A site that mixes acidic side chains and glutamines with exposed aromatic rings poses a chemical problem: a binder must cover the nonpolar surface without stranding polar groups away from water. Here that site spanned helices and loops of a bacterial DUF3303 domain-containing protein, and the binder was a nanobody.

Target sequence: MQFMLTWTLHPETFEEALQYFSQLTPEDDREQLGESVTLVGRWNDLVSRTGVAILESDDVSAVNDFCLKWTNVCDMKITPVMNDEKVRALGKSRS

Starting nanobody: EVQLVESGGGLVQAGGSLRLSCVASGITERRILMAWYRQPPGNERDWVATILTDLTPRADSVKGRFTVSRDNAKNTLYLQMNSLEPEDTATYYCWDRRRNIWGQGTLVTVSS

Structure prediction before any mutation:
């Protein structure tokens, strides 16, 4: 199952969050996400202090647990999403 | 005035362990990002580890051997150092990013 994660970094802690993130490696990302959550892609808009990621997991609690690690420095939203394959399959089943 | 005071340094043989402490004193506000740095004799300060959330990025040279933690109730940052090597000999400093303040350092000497 795929989730779109969007966030806005708090202005008062932005520099701290940026420095911390700049020191993380891809292996650190995998460790923080845990075994049941996969990062499909992540993009940051540093000028607006926002970002978006696509996560893949069958465990919504694990997705939330990851997000809750960051709530002291950003506001986040988790939205269930579908890739093209699933959207097309759904469309075919409706006809 | 906020001050950082490191302690726990000393002489230890290679393979040994030490736990460093960094206590914040003065007016206490929530500290968001803190870090450990070290300065080997005759060299510049090198980054060791950072803490913001529960995962603590660390320099490759200390990964698997050093662990950072904090106790917010005591305003204390810890560095647990295991499997120490002579190359770990340095003065260790804690750093508060928000105030850009450093402690005065605690010396760790690792002998062969």
């Amino acid at each position: 199952m795929q989730f779109m994660l969007t966030w806005t970094l708090h202005p008062e802690t932005f520099e701290e969050a940026l420095q911390y993130f700049s020191q993380l490696t891809p292996e650190d990302d995998r460790e923080q996400l845990g075994e049941s959550v996969t990062l499909v892609g992540r993009w940051n808009d540093l000028v607006s202090r926002t970002g978006v990621a696509i996560l893949e997991s069958d465990d919504v609690s694990a997705v939330n647990d990851f997000c809750l690690k960051w709530t002291n420095v950003c506001d986040m939203k988790i939205t269930p999403v579908m890739n093209d394959e699933k959207v097309r399959a759904l469309g075919k089943s409706r006809s | 005035e906020v001050q950082l005071v490191e302690s726990g340094g000393g002489l230890v043989q290679a393979g040994g362990s030490l736990r460093l402490s960094c206590v914040a004193s003065g007016i206490t506000e929530r500290r968001i990002l803190m870090a450990w740095y070290r300065q080997p004799p005759g060299n510049e300060r090198d980054w060791v580890a950072t803490i913001l959330t529960d995962l603590t990025p660390r320099a490759d040279s200390v990964k698997g051997r050093f662990t950072v933690s904090r106790d917010n109730a005591k305003n204390t940052l810890y560095l647990q150092m295991n499997s120490l090597e002579p190359e770990d000999t340095a003065t260790y400093y804690c750093w508060d990013r928000r105030r850009n303040i450093w402690g005065q350092g605690t010396l760790v000497t690792v002998s062969s």

All structures and changes in binding were predicted, and none was measured. Residues are numbered sequentially along each chain, not by an antibody scheme. Each mutant was built on the best design so far and compared with it.

## Mutant 1: L52I

L52, in the nanobody's CDR2 loop, rested against target Y20 and V73. Benchmarked against the starting design, L52I ranked far lower for predicted binding. No reliable bound arrangement emerged, so its contacts could not be read. Isoleucine matches leucine in size but branches next to the backbone, at the beta carbon, which may not have fitted here. L52 stayed.

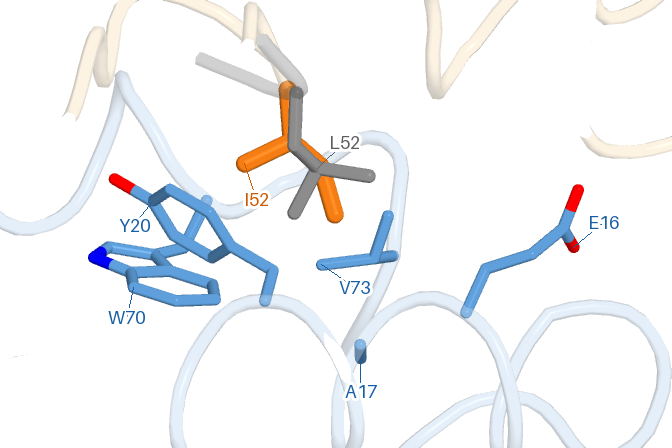
L52I beside target E16, A17, Y20, W70 and V73, with the old side chain gray, the new one orange and the target blue. The close-ups each come from a single predicted structure, whose polar contacts are dashed; some don't hold up in repeat predictions, and the text doesn't count them.

## Mutant 2: T53E+L55I

In CDR2, T53 hydrogen-bonded to target Y20 and Q32 and touched K69. L55 lay against target D28, E31 and Q32, its backbone bonded to Y20. The pair was predicted to strengthen the interaction and was carried forward.

E53 still touched K69 but now hydrogen-bonded to target N72, while I55 kept leucine's contacts. Binder K63 gained a salt bridge to target E27, and binder D54 lost one to K69. Neither substitution could be credited alone.

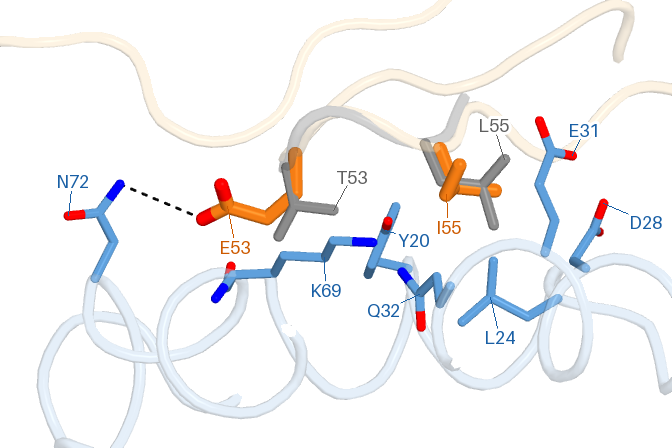
T53E+L55I with target Y20, D28, E31, Q32, K69 and N72.

## Mutant 3: I55V

I55V removed one carbon from the side chain facing target D28, E31 and Q32. Predicted recognition was about equal to that of the best design so far. Valine made the same contacts, although the bridge from binder K63 to target E27 disappeared. The extra carbon apparently contributed little in this arrangement, and I55 remained.

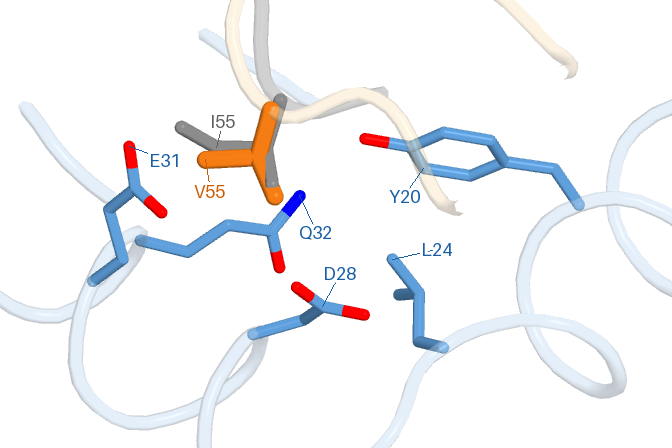
I55V with target Y20, L24, D28, E31 and Q32.

## Mutant 4: P57V

P57, in CDR2, sat against target Y20, Q23 and L24. With P57V, the nanobody was expected to bind far more readily, and this became the best design so far.

Valine touched the same three residues, but its surroundings shifted. Binder R30 gained a hydrogen bond to the backbone of target N72, binder L52 reached A17, and binder E53 settled against N72, leaving K69. Binder L33 and I55 lost backbone hydrogen bonds to target E16 and Y20, respectively. Proline's ring restricts the backbone, so removing it plausibly let the loop reseat while keeping a compact nonpolar group in place.

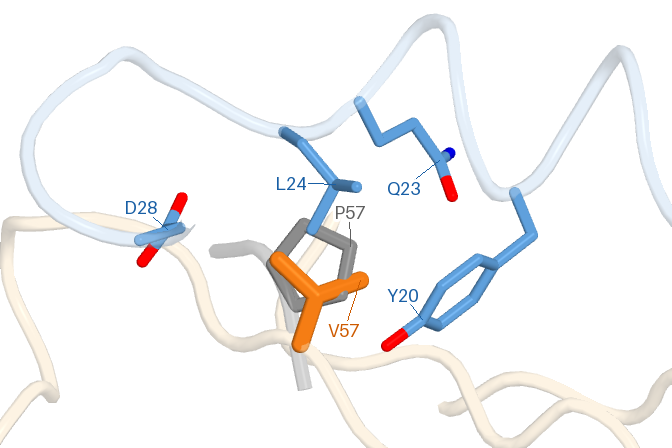
P57V with target Y20, Q23, L24 and D28.

## Mutant 5: L33I

L33, in CDR1, spanned target E16, Q19 and Y20. The computed verdict on L33I was an impaired binder. Isoleucine retained E16 and Q19 but missed Y20, and binder R30 lost its bond to target N72. Leucine carries its branch farther from the backbone, which probably helped it reach the tyrosine ring. L33 was kept.

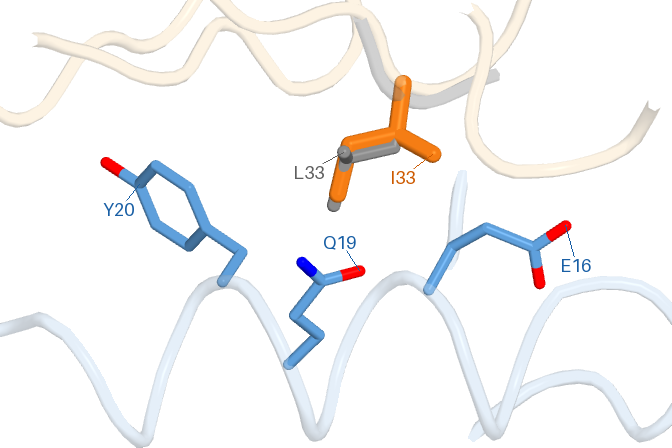
L33I with target E16, Q19 and Y20.

## Mutant 6: I55M

In the design carrying V57, binder I55 faced a different patch: target Y20, K69 and W70. I55M was predicted to favor complex formation and was adopted. Methionine had the same partners, so the contacts alone did not explain the gain. A side chain without a beta branch may have settled more easily against the two aromatic rings.

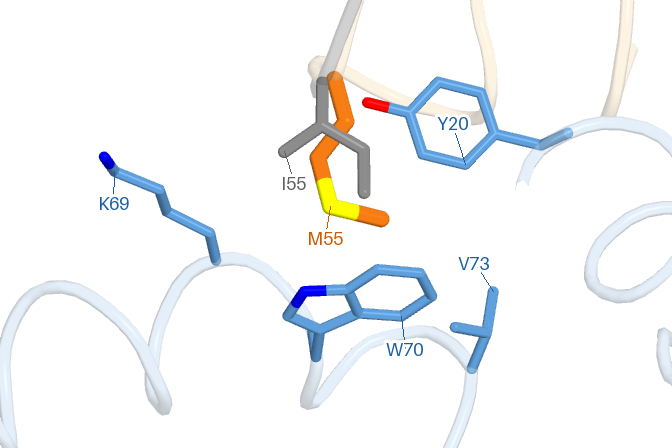
I55M with target Y20, K69, W70 and V73.

## Mutant 7: V57R+R97F

V57 touched target Y20, Q23 and L24. R97, in CDR3, lay along target E15, E16 and Q19 and hydrogen-bonded to Q19. Against the best design so far, V57R+R97F ranked lower for predicted binding and was dropped.

R57 formed a salt bridge with target D28 and a hydrogen bond to the Q23 backbone, but left L24. Binder W47 and T50 lost their hold on Q23. F97 kept arginine's neighbors without the hydrogen bond. The long R57 may have disturbed the packing around Q23, though the two effects were not separated.

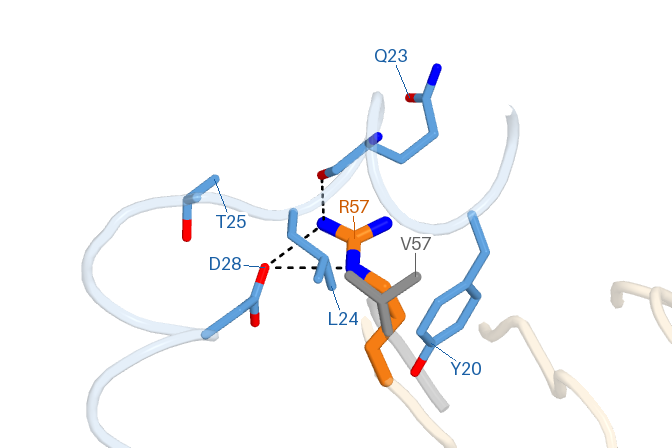
V57R with target Y20, Q23, L24, T25 and D28.

## Mutant 8: V57I

V57I added one carbon to the side chain facing target Y20, Q23 and L24. The modelled interaction weakened. Isoleucine kept all three contacts, but neighboring binder T56 lost its backbone hydrogen bond to Y20. The space seemed tight enough for a little extra bulk to displace the loop, and V57 stayed.

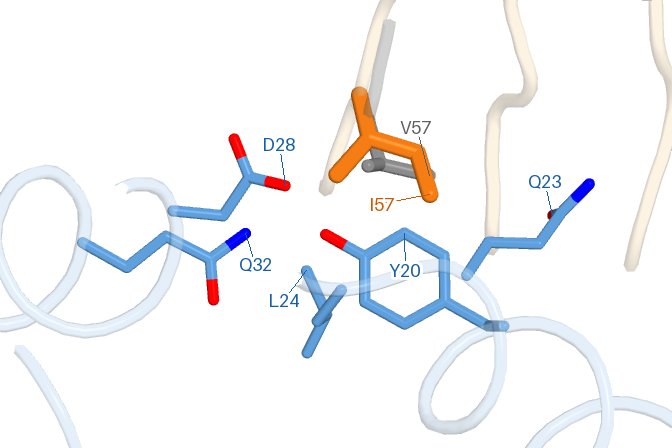
V57I with target Y20, Q23, L24, D28 and Q32.

## Mutant 9: W95Q

W95, in CDR3, touched only target Q19. In the W95Q mutant, predicted recognition was far poorer. Glutamine found no lasting partner, while binder L33 lost target Y20 and binder R97 no longer lay against E16. The broad tryptophan ring probably supported nearby binder side chains as well as covering Q19, so a residue with few contacts can still matter greatly. W95 was retained.

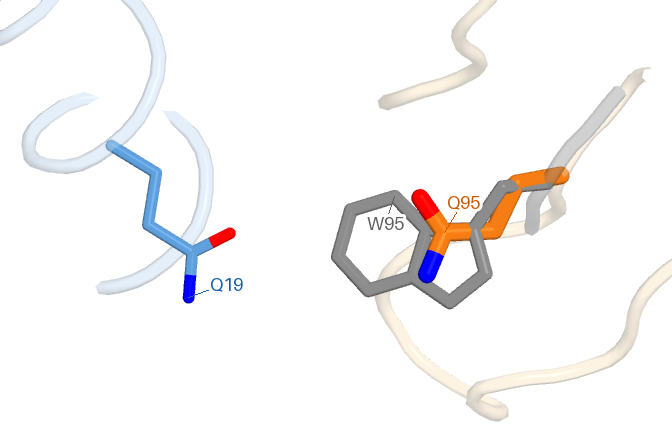
W95Q with target Q19.

## Mutant 10: R97Y

R97 ran along target E15, E16 and Q19, with a hydrogen bond to the last. Carrying R97Y, the nanobody was expected to bind about as before. Tyrosine covered the same residues without that bond, and binder W95 lost contact with Q19. Despite the acidic neighbors, coverage seemed to matter more than positive charge. R97 remained.

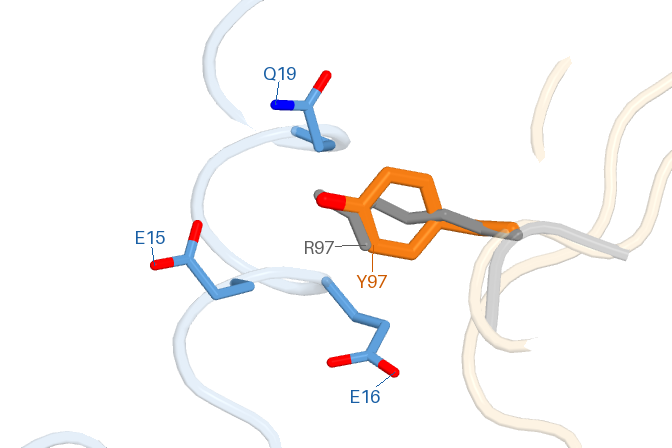
R97Y with target E15, E16 and Q19.

## Mutant 11: M55L

M55 lay against target Y20, K69 and W70. For M55L, the computed verdict was a roughly equivalent binder, so M55 stayed. Leucine kept those contacts, and binder T56 gained a backbone hydrogen bond to target Q32. Sulfur thus appeared unnecessary. What leucine and methionine share, and isoleucine lacks, is an unbranched beta carbon.

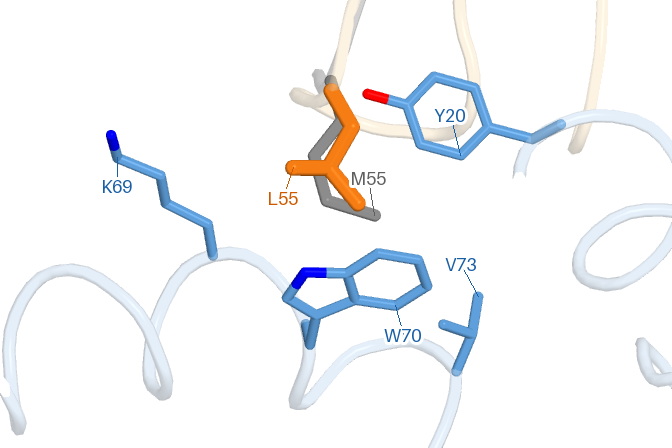
M55L with target Y20, K69, W70 and V73.

## Mutant 12: T56S

T56, in CDR2, met target Y20 through a backbone hydrogen bond. T56S was predicted to leave complex formation essentially unaffected. Serine made the same bond, as might be expected of a contact that does not use the side chain. T56 was left in place.

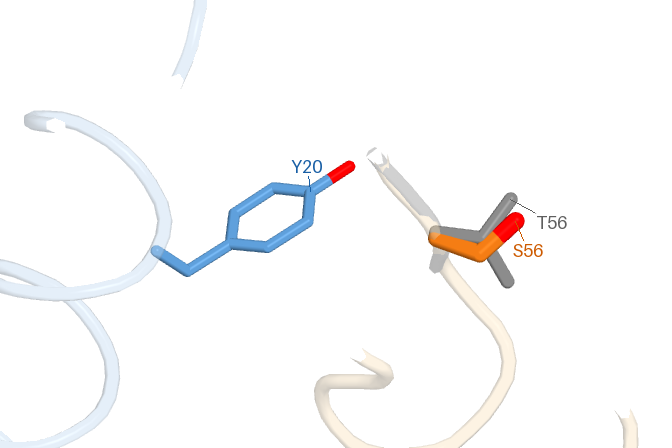
T56S with target Y20.

## Mutant 13: M55R

M55R put a charge where methionine touched target Y20, K69 and W70. It ranked below the best design so far for predicted binding and was discarded.

Arginine stayed against both rings and hydrogen-bonded to target N72 and the K69 backbone, while binder R97 gained a salt bridge to target E15. However, binder L52 lost target A17 and V73. The polar gains apparently did not repay that lost packing and the cost of drawing a charge out of water.

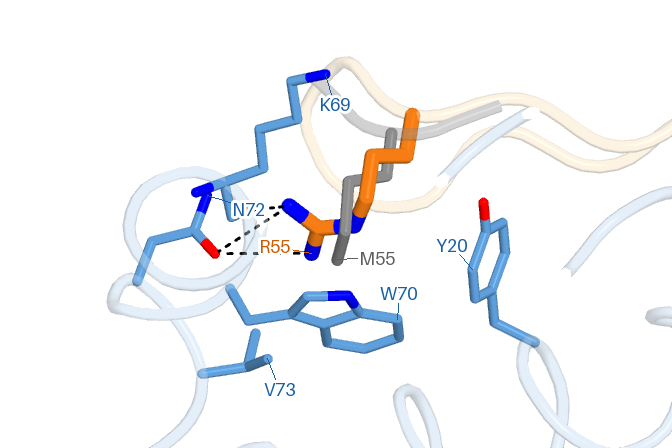
M55R with target Y20, K69, W70, N72 and V73.

## Mutant 14: T50S

T50, in CDR2, hydrogen-bonded to target Q23. T50S left the modelled interaction much as it was. Serine preserved the hydroxyl and the bond, suggesting that threonine's methyl group added little. T50 was kept.

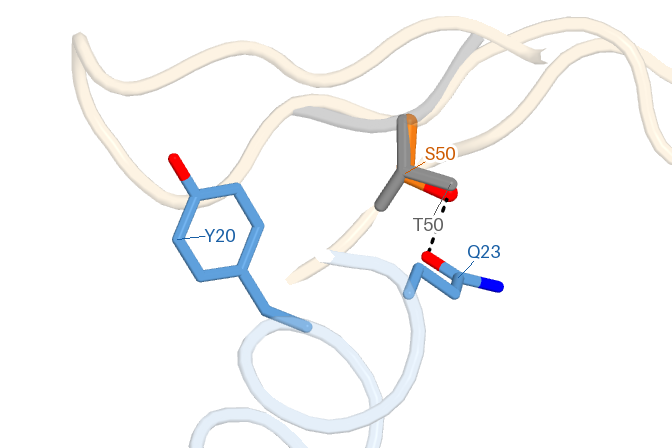
T50S with target Y20 and Q23.

## Mutant 15: L52I

L52I was tried again, now that leucine touched target E16 and A17 as well as Y20 and V73. Predicted recognition was far poorer, and again no dependable bound structure was obtained. The same result in two backgrounds suggested a real preference for leucine's shape, and L52 stayed.

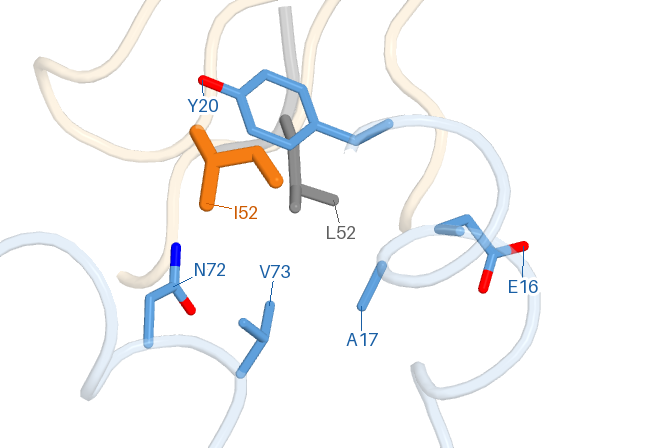
L52I with target E16, A17, Y20, N72 and V73.

## Mutant 16: M55L+R97Q

M55 covered target Y20, K69 and W70, while R97 covered target E15, E16 and Q19. With M55L+R97Q, the nanobody was expected to bind less readily, and the pair was not adopted.

L55 kept its contacts, but Q97 only grazed E16 and Q19. Because M55L alone had been neutral, R97Q was the likelier cause. Glutamine was probably too small to cover a surface that arginine and tyrosine both spanned.

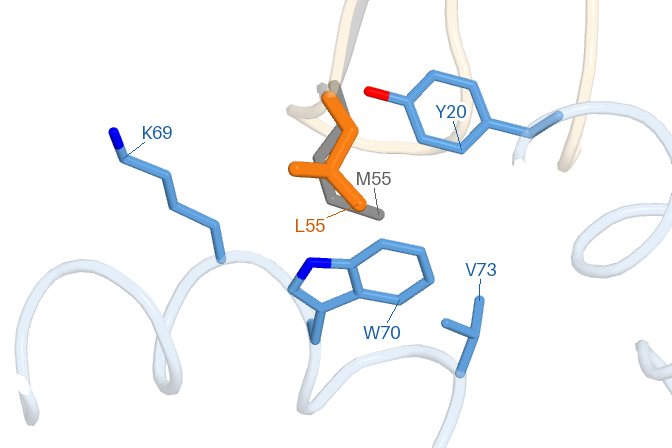
M55L with target Y20, K69, W70 and V73.

## Mutant 17: R30Q+L33V

In CDR1, R30 hydrogen-bonded to the backbone of target N72, and L33 touched target E16, Q19 and Y20. The computed verdict on R30Q+L33V was a severely impaired binder, and it was set aside.

Q30 scarcely reached N72, V33 retained only E16, and binder L52 lost target E16 and V73. Both side chains were shorter, and lost reach was a plausible cause, though their shares could not be told apart.

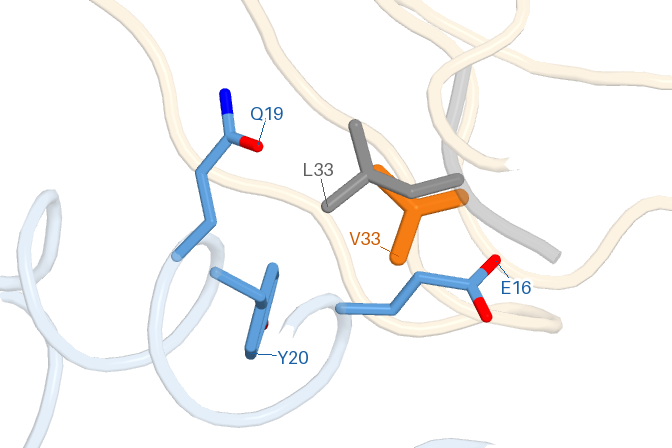
L33V with target E16, Q19 and Y20.

## Mutant 18: L33H+T50Q

L33 lay across target E16, Q19 and Y20, and T50 bonded to target Q23. L33H+T50Q was predicted to strongly disfavor complex formation and was not kept.

H33 hydrogen-bonded to E16 but lost Q19 and Y20, while Q50 kept the Q23 bond and touched Y20. Binder R58 gained a salt bridge to target E31, but binder R30 lost target N72, and binder I32 lost target T13 and E16. CDR1 seemed to have been unseated, by either substitution or both.

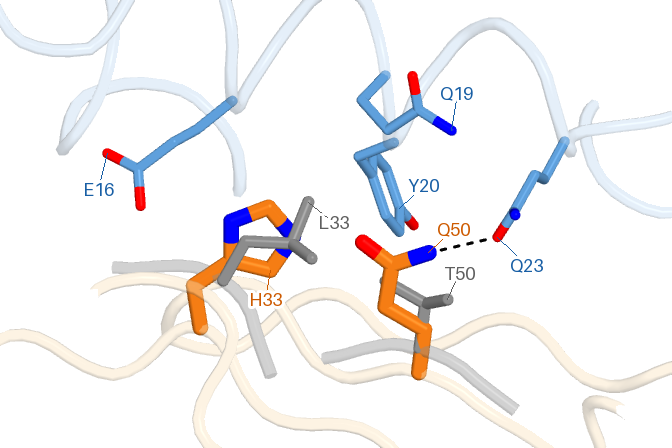
L33H+T50Q with target E16, Q19, Y20 and Q23.

## The final design and its target

The best design overall was mutant 6, which differed from the start by T53E+L55M+P57V, all in CDR2. Its predicted binding was far better than that of the starting nanobody, and its interface was modelled with confidence.

Final nanobody: EVQLVESGGGLVQAGGSLRLSCVASGITERRILMAWYRQPPGNERDWVATILEDMTVRADSVKGRFTVSRDNAKNTLYLQMNSLEPEDTATYYCWDRRRNIWGQGTLVTVSS

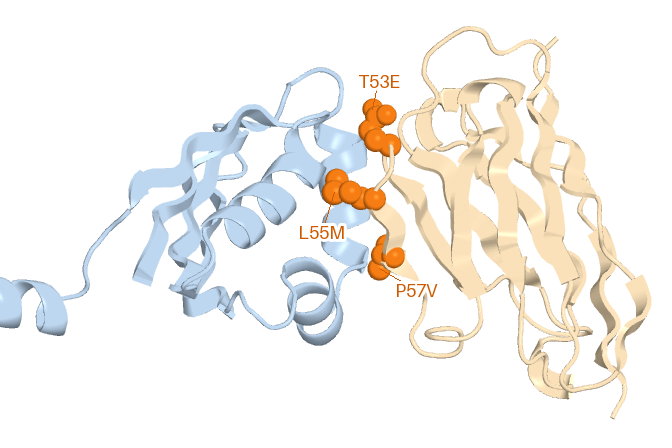
The whole final complex, with the target pale blue, the binder pale orange and side chains that differ from the start as orange spheres.

The predictions favored closely fitted nonpolar side chains around target Y20: leucine at binder positions 33 and 52, methionine or leucine at 55, and a compact valine at 57. Beside target Q19, they favored tryptophan at binder position 95 and a large residue, arginine or tyrosine, at 97.

Polar contacts surrounded this core. Threonine or serine at binder position 50 served target Q23, and either served at 56, where the backbone made the bond. Binder R30 and E53 met target N72, while binder K63 and R98 paired with target D28 and E16, though none of these four was tested alone.

The predictions argued against beta branching at binder positions 33, 52 and, in the final arrangement, 55. They also disfavored proline or extra bulk at 57, arginine at 55, and glutamine at 95 or 97. Above all, they favored preserving the fit around Y20 over trading it for new hydrogen bonds or salt bridges.